The target is a putative pterin-4-alpha-carbinolamine dehydratase from Chromobacterium violaceum, possibly a single domain of it: MNLLELSCTPQHGQSPLADNTVKQLLSTLPDWEIVGIELRKTYRFANYHETMAFVNALAWIANQEDHHPDMSVHYNRAVVNFSTHDAGGLTLNDFICAAKTEALFRRP

The starting design is a 63-residue minibinder: SAADRAEREAYRRMRAALKGQIEEVRQLIEESAGDENSDFLDRILEVFKDQYPKAERREAAAQ

Here is the predicted structure of the unmutated complex.
Amino acid sequence: MNLLELSCTPQHGQSPLADNTVKQLLSTLPDWEIVGIELRKTYRFANYHETMAFVNALAWIANQEDHHPDMSVHYNRAVVNFSTHDAGGLTLNDFICAAKTEALFRRP
Amino acid sequence: SAADRAEREAYRRMRAALKGQIEEVRQLIEESAGDENSDFLDRILEVFKDQYPKAERREAAAQ
Repeated sequence: MNLLELSCTPQHGQSPLADNTVKQLLSTLPDWEIVGIELRKTYRFANYHETMAFVNALAWIANQEDHHPDMSVHYNRAVVNFSTHDAGGLTLNDFICAAKTEALFRRP
Repeated sequence: SAADRAEREAYRRMRAALKGQIEEVRQLIEESAGDENSDFLDRILEVFKDQYPKAERREAAAQ
């Protein structure tokens, strides 16, 4: 499955992904971790200008997918959290958006 | 209508914000020329450049 070729879909009333599927998808995302029901990674930058450039690019990706992260933004780092609250856990949308975030740093 | 005008103005503002973001990232790329950061910044720039014509088309469609 190539997450970068997928688009997020509405997850109203859907169950979260099974643990085995989560584990499989997580193995494809370097340095992402699961904390509670959230998929999280900290990205680090040289300065605040680069940090905000990343934040703004991610905002455009999230708006395009209609699936948005929670973020903690500092002068040289951003902590990015994806989750699907309506599902009570992680869905494919969380992994699609995480993969598209990673694509900003690596060519697939 | 006032609703149509408000929607068109919102897309105009989005397009202007993208133009500013493109300019800022171009400056960051110039300042880091020959650095590994340019690859990441190039991809950031591509995100904004991809969005600009979409905002422009939505602005026009809101007429």

The site is mostly helical. One target helix presents His49, Glu50, Ala53, Phe54, Asn56, Ala57, Trp60, Ile61 and Gln64, and another adds Ala103, Leu104 and Phe105, with Phe45, Arg106 and Arg107 in nearby loops. The binder covers this surface with two helices, the first contributing side chains from Met14 to Leu28 and the second from Asn37 to Gln51.

All structures and outcomes here are model predictions, and experiments might show something different. Each variant is compared with the reference, the best design so far, which is initially the starting design. Every replacement is in the binder.

The first variant is Met14→Lys, in the first helix, where methionine rests against target Trp60. The result is a predicted loss. Lysine still touches Trp60, while binder Glu24 loses its hydrogen bond to target His49. A charged tip may suit this spot less well, though the contacts do not establish why.

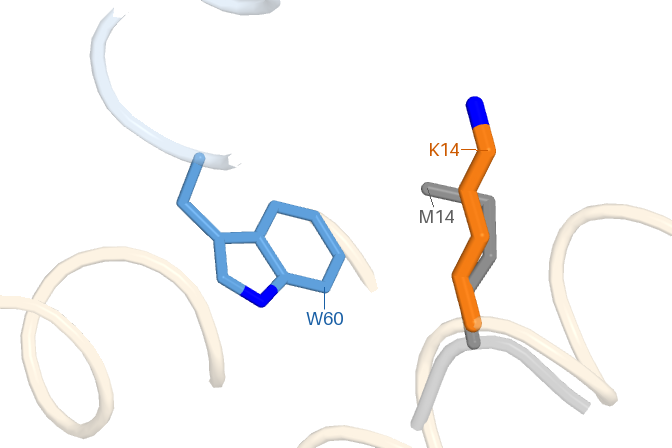
Met14→Lys beside target Trp60, with the old side chain in gray, the new one in orange and target residues in blue. Here and below, any dashes link polar atoms that lie close in one sampled model; the discussion ignores those that don't recur across predictions.

Phe40→Tyr adds a hydroxyl to a second-helix ring that nestles among target Phe45, Phe54 and Phe105. It is predicted to be tolerated, with no real change, and the reference stays. Tyrosine keeps Phe45 and Phe105, leaves Phe54 and hydrogen-bonds to target Glu50. Contacts also shift around binder Leu41 and Arg43. The new polar bond may roughly offset the lost aromatic contact.

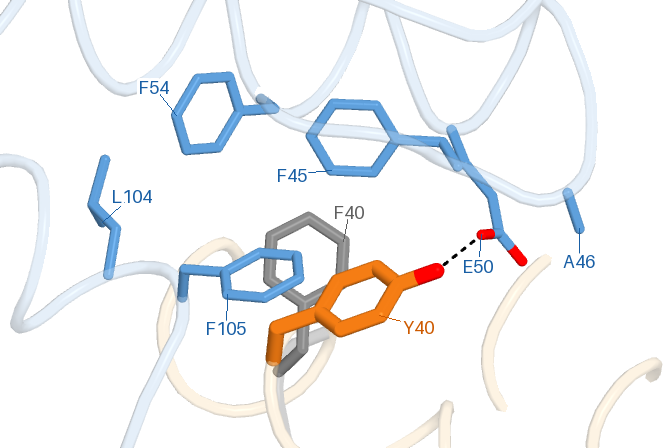
Phe40→Tyr with target Phe45, Glu50, Phe54 and Phe105.

Leu28→Ala shortens a first-helix side chain that lies against target His49 and Glu50. This is a far poorer predicted binder, and it cannot be placed reliably on the target. Leucine probably supports this end of the interface by covering surface that a methyl group cannot reach.

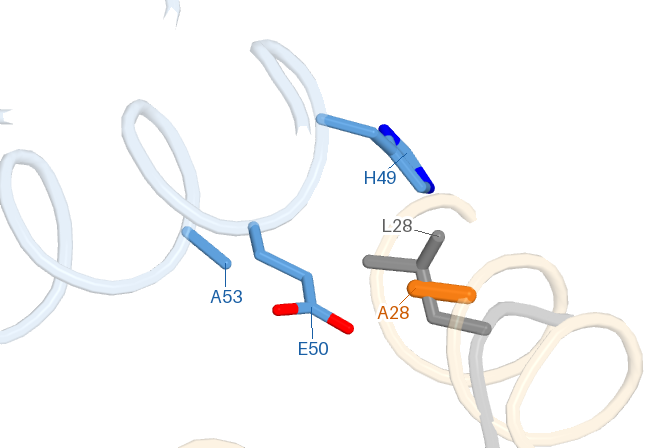
Leu28→Ala with target His49, Glu50 and Ala53.

Gln51, in the second helix, leans on target Trp60 and hydrogen-bonds to target Gln64. Gln51→Ser brings a predicted loss. Serine still touches Trp60, but the bond to Gln64 is gone, presumably because its hydroxyl sits too close to the backbone to span the gap.

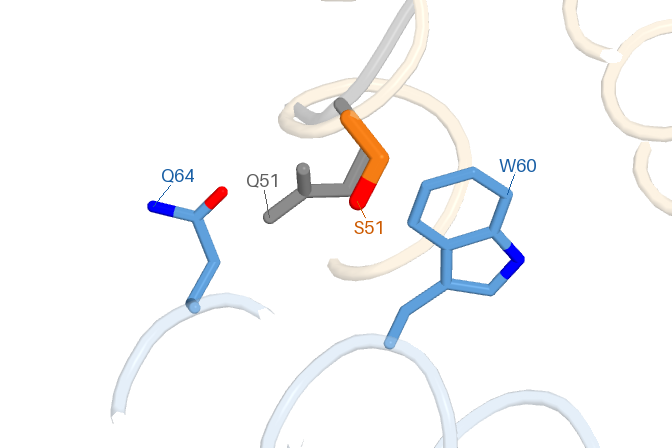
Gln51→Ser with target Trp60 and Gln64.

Gln21→Ser makes the same replacement in the first helix, where glutamine touches target Asn56 and hydrogen-bonds to Trp60. It is predicted to be severely damaging. No dependable binding arrangement emerges, which suggests that being polar is not enough here and that glutamine's reach matters.

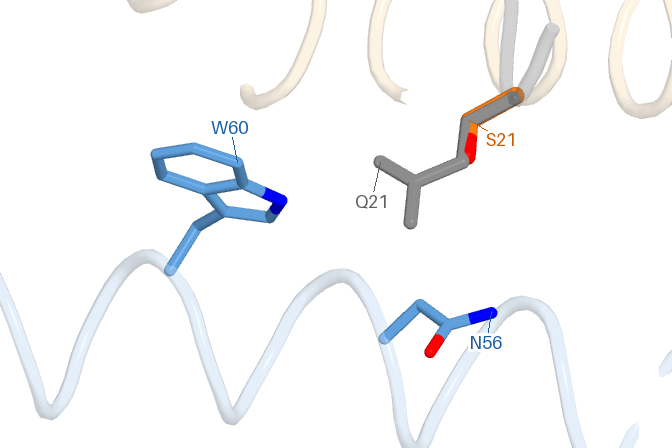
Gln21→Ser with target Asn56 and Trp60.

Phe48→Trp enlarges a second-helix ring seated against target Asn56, Ala57 and Trp60. A large predicted loss follows, and the position of the binder becomes uncertain. The small Ala57 likely forms the floor of a hollow that accommodates a phenyl ring but not the wider indole.

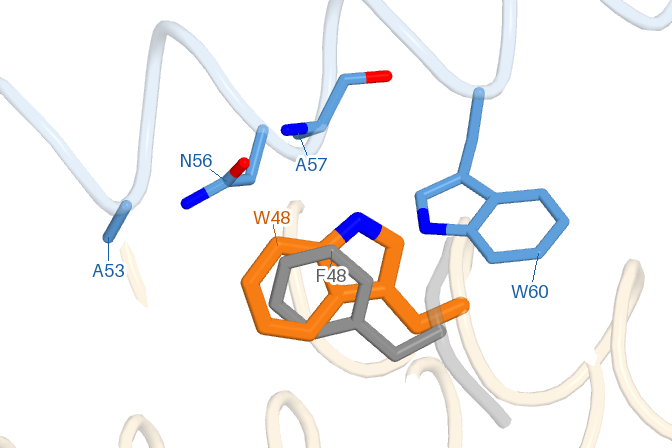
Phe48→Trp with target Ala53, Asn56, Ala57 and Trp60.

Lys54→Arg keeps the positive charge of a second-helix residue that only grazes target Gln64. The variant is a poorer predicted binder. Arginine does form a hydrogen bond to Gln64, so the contacts leave the loss unexplained. An added hydrogen bond need not improve a design.

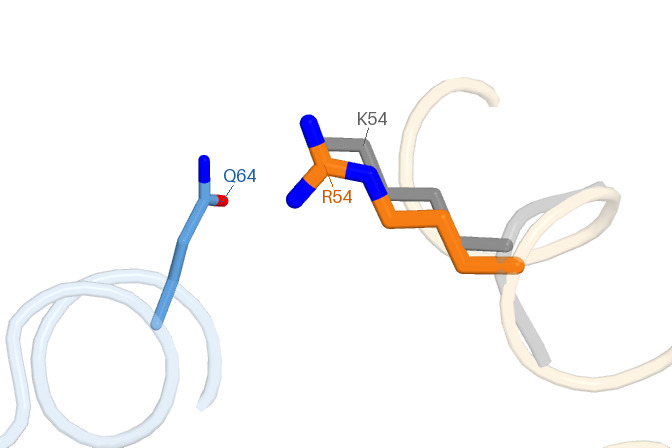
Lys54→Arg beside target Gln64.

The next variant combines Arg43→Thr, Ile44→Val and Phe48→Leu in the second helix. Arg43 hydrogen-bonds to the backbone of target Ala103 and Arg106 and lies along Leu104, Arg106 and the like-charged Arg107. Ile44 touches target Ala53, Ala57 and Leu104, and Phe48 sits against Asn56, Ala57 and Trp60. Together the replacements are predicted to be damaging. Thr43 retains only Leu104, Val44 loses Leu104 and Leu48 loses Asn56, while binder Val47 shifts from Ala57 to Leu104. The smaller side chains probably cover the site less fully, but none can be blamed individually.

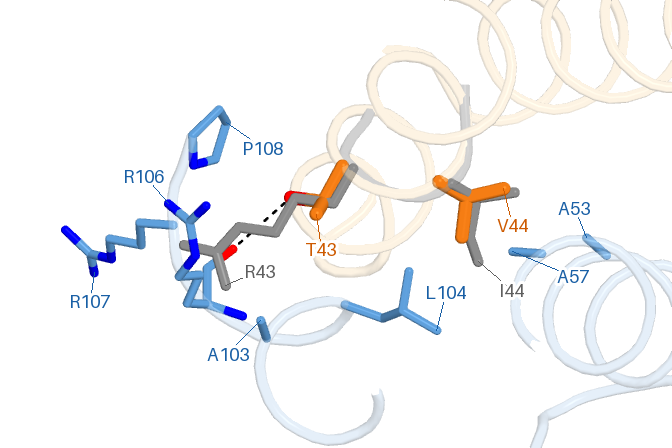
Arg43→Thr and Ile44→Val with target Ala53, Ala57, Leu104, Arg106 and Arg107.

Arg43→Trp puts a rigid ring system where arginine runs along target Leu104, Arg106 and Arg107 and bonds to the backbone. The predicted loss is large. Tryptophan hydrogen-bonds to the backbone of target Ala103 and Leu104 and touches Leu104, Arg107 and Pro108, and binder Glu46 gains a salt bridge to Arg107. However, contact with Arg106 disappears, as do the Glu24 bond to His49 and the Val47 contact with Ala57. The new contacts apparently cannot substitute for arginine's fit along the loop.

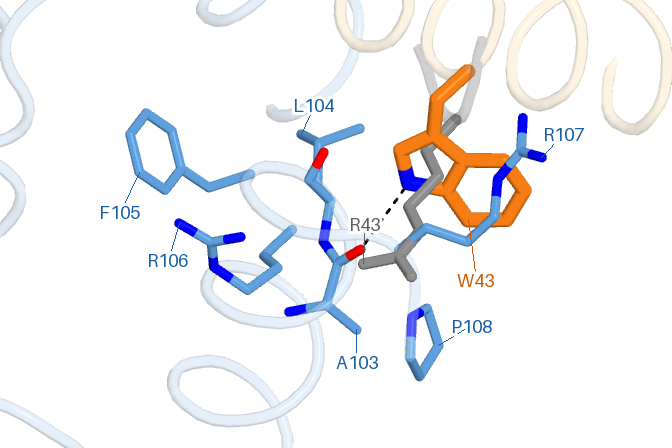
Arg43→Trp with target Ala103, Leu104, Arg106, Arg107 and Pro108.

Arg43→Glu reverses the charge of that backbone-bonding residue, which sits close to the positive target Arg107. This is a much poorer predicted binder. Glutamate makes only glancing contact with Ala103 and Leu104 and forms no salt bridge. It is shorter than arginine and cannot donate hydrogen bonds to backbone carbonyls, so reach and bonding geometry seem to outweigh the nearby like charge.

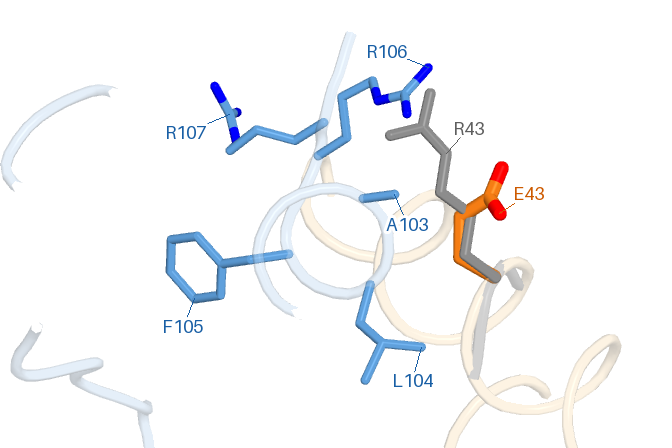
Arg43→Glu with target Ala103, Leu104, Arg106 and Arg107.

Asp39→Glu, Leu41→Gly and Phe48→Ile come together in the second helix. Asp39 has no lasting target contact, Leu41 brushes target Glu50, and Phe48 meets Asn56, Ala57 and Trp60. The combination is predicted to be very damaging and yields no trustworthy placement. Glycine may weaken the helix, and branched isoleucine may fit poorly where the flat ring was, but these effects cannot be separated.

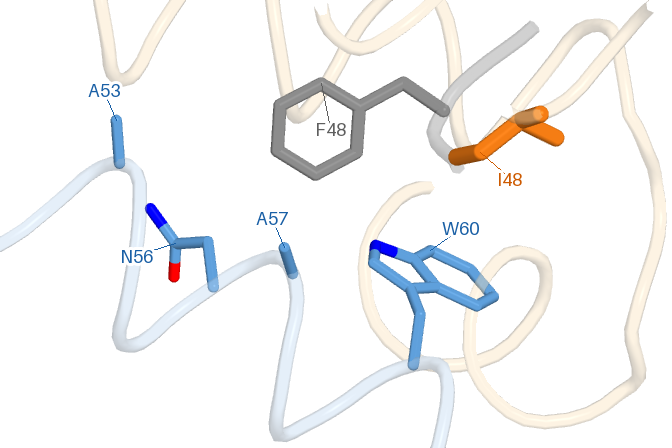
Phe48→Ile, laid onto the reference's pose, with target Ala53, Asn56, Ala57 and Trp60.

Phe48→Met exchanges the ring against target Asn56, Ala57 and Trp60 for a flexible hydrophobic chain. The outcome is a large predicted loss. Methionine keeps Asn56 and Ala57 but misses Trp60, and binder Val47 loses Ala57. Given the tryptophan result, this position appears to need phenylalanine's particular shape as well as its hydrophobicity.

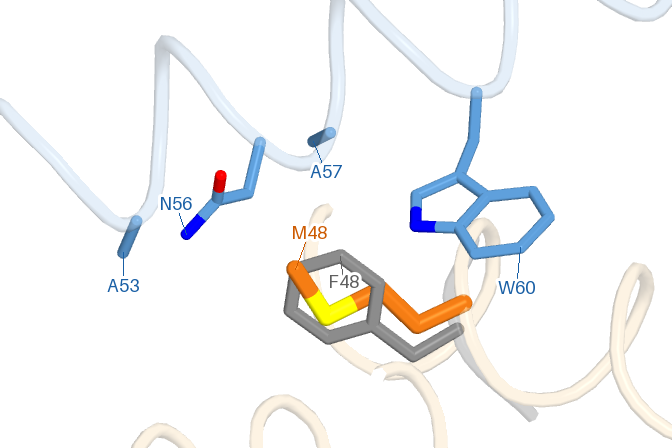
Phe48→Met with target Ala53, Asn56, Ala57 and Trp60.

Gln51→Met keeps roughly the length of the side chain that touches target Trp60 and bonds to Gln64, but removes its amide. The variant is a poorer predicted binder. The Trp60 contact survives, while the Gln64 bond and the distant Glu24 bond to His49 are lost. Serine and methionine both give up Gln64, making that hydrogen bond the likely advantage of glutamine.

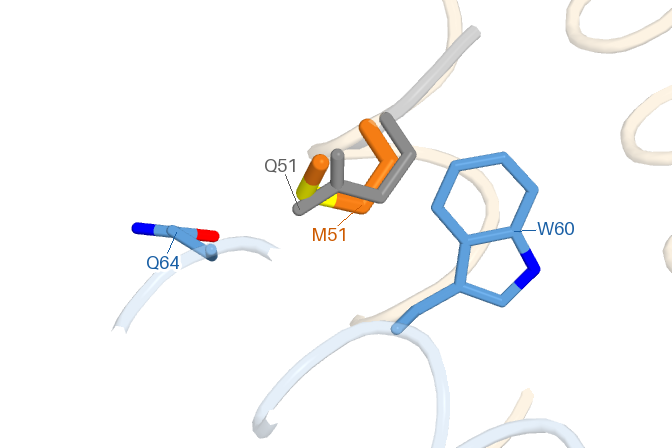
Gln51→Met with target Trp60 and Gln64.

Another second-helix variant carries Asn37→Ser, Leu41→Phe and Val47→Ala. Asn37 hydrogen-bonds to target Glu50, Leu41 just skims it, and Val47 rests on target Ala57 and Ile61. A large predicted loss results, with no well-defined complex. Lost hydrophobic cover at position 47, crowding at 41 or a weakened bond at 37 could each contribute.

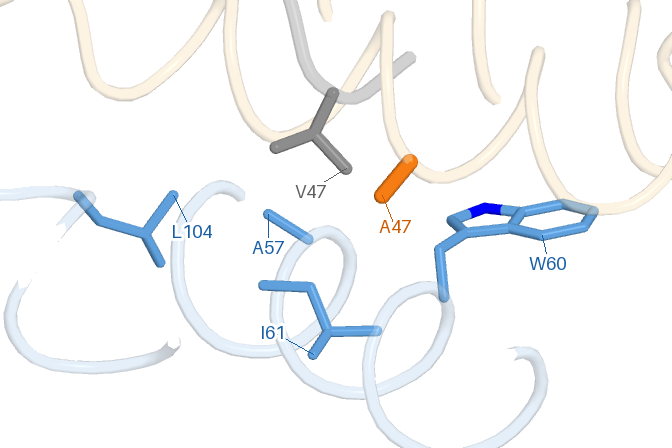
Val47→Ala, laid onto the reference's pose, with target Ala57, Trp60, Ile61 and Leu104.

Leu18→Ile, Asn37→Asp and Lys54→Gly span both helices. Leu18 lies against target Trp60, Asn37 bonds to Glu50, and Lys54 lightly touches Gln64. This set is predicted to be strongly damaging, and the binder has no settled position. Aspartate might be repelled by Glu50, isoleucine might meet Trp60 awkwardly, and glycine might loosen the helix. The variant does not distinguish among these explanations.

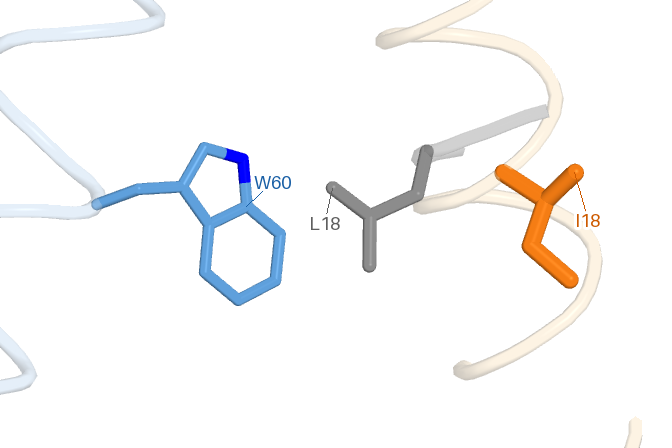
Leu18→Ile, laid onto the reference's pose, beside target Trp60.

Met14→Gln and Ala17→Thr in the first helix are combined with Ile44→Val in the second. Met14 touches target Trp60, Ala17 has no consistent target contact, and Ile44 meets Ala53, Ala57 and Leu104. The variant is a better predicted binder and becomes the reference, so all three replacements carry forward. Gln14 keeps Trp60, Thr17 remains off the target, and Val44 keeps both alanines but leaves Leu104. These contacts do not explain the gain, and no single replacement can take the credit. The Glu24 bond to His49 disappears here too, so its absence is a weak explanation for earlier losses.

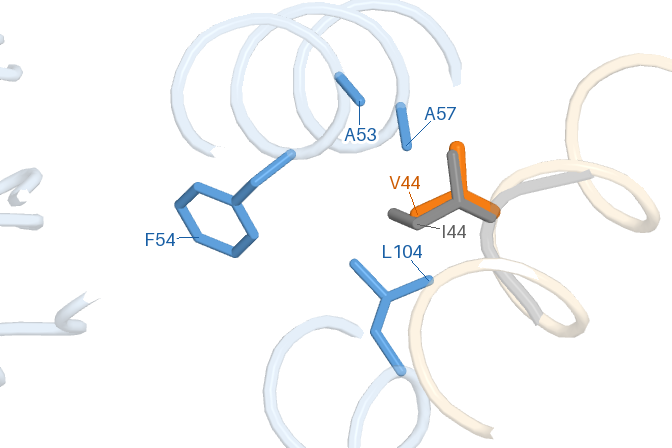
Ile44→Val with target Ala53, Phe54, Ala57 and Leu104.

Asp39→Pro alters a residue early in the second helix that, in the new reference, grazes target Leu104. It is predicted to be neutral and is not carried forward. Proline lightly touches target Leu104, Arg106 and Pro108, and binder Arg43 gains hydrogen bonds to the backbone of Arg106 and Arg107. Proline is often accommodated near the start of a helix, which may be why it costs nothing evident.

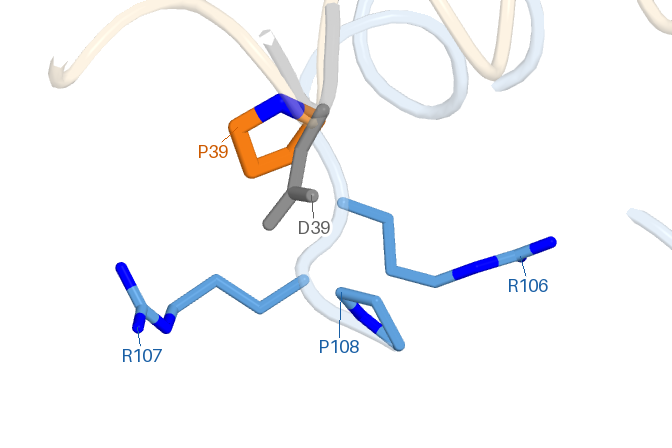
Asp39→Pro with target Arg106, Arg107 and Pro108.

Arg15→Lys changes a first-helix residue with no sustained target contact. It gives a predicted gain and joins the reference. Lysine also stays clear of the target and has the same charge, so the interface offers no explanation. Any benefit may arise within the binder itself.

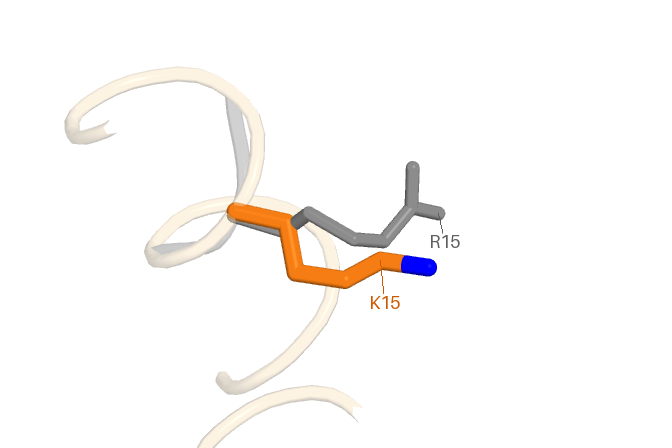
Arg15→Lys, with no target residue close enough to be drawn.

Leu28→Tyr, Asn37→Arg and Phe40→Leu are introduced together. In the current reference, Leu28 touches target His49, Asn37 has no regular target contact, and Phe40 sits among Phe45, Phe54 and Phe105. The variant is a far poorer predicted binder. Tyr28 keeps His49 and hydrogen-bonds to target Asn47, Arg37 finds no steady partner, and Leu40 retains only Phe45. Elsewhere, binder Thr17 gains Trp60 and Lys54 touches Gln64, while Leu41 loses Glu50. Leaving the aromatic cluster is a plausible cause of the loss, although Phe40→Leu is not tested alone.

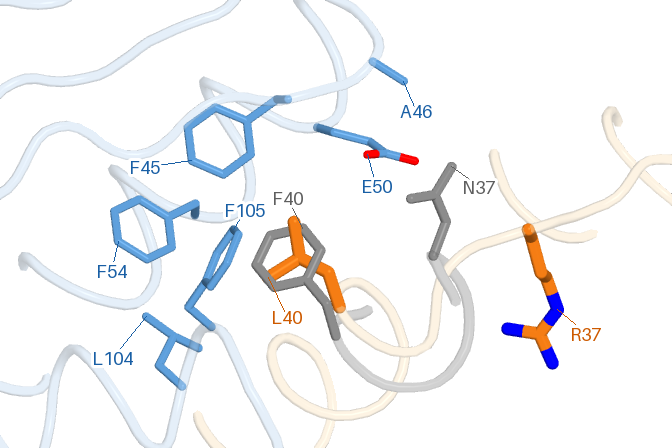
Phe40→Leu and Asn37→Arg with target Phe45, Glu50, Phe54 and Phe105.

The best design overall carries Met14→Gln, Arg15→Lys, Ala17→Thr and Ile44→Val. It is a far better predicted binder than the start, with a confidently modelled interface, and its sequence is: SAADRAEREAYRRQKATLKGQIEEVRQLIEESAGDENSDFLDRVLEVFKDQYPKAERREAAAQ

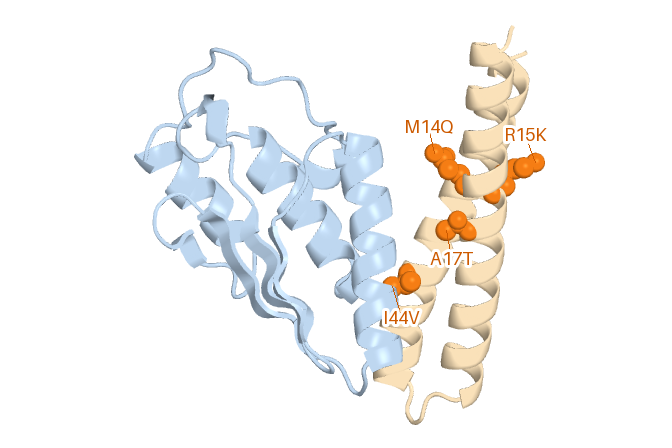
The final complex, with the target in pale blue, the binder in pale orange and side chains that differ from the start as orange spheres.

Against this target, the predictions favor a binder that surrounds Trp60 and covers the neighboring hydrophobic surface. They favor phenylalanine at binder position 48, over target Ala57, and long amide side chains at 21 and 51 to hydrogen-bond with Trp60 and Gln64. Binder Gln14 and Leu18 complete the cover on Trp60, while Val44 and Val47 lie over target Ala53, Ala57 and Ile61, although the evidence for these four comes from combined replacements.

Across the rest of the site, the predictions favor leucine at binder position 28 against His49, phenylalanine or tyrosine at 40 in the target's aromatic cluster, and arginine at 43 along the backbone near Arg106, despite the positive charges there. At the edges, they prefer lysine to arginine at 15 and 54. They disfavor shortening the side chains at 21, 28 or 51, removing the amide at 51, reshaping the ring at 48, and placing lysine at 14 or glutamate or tryptophan at 43.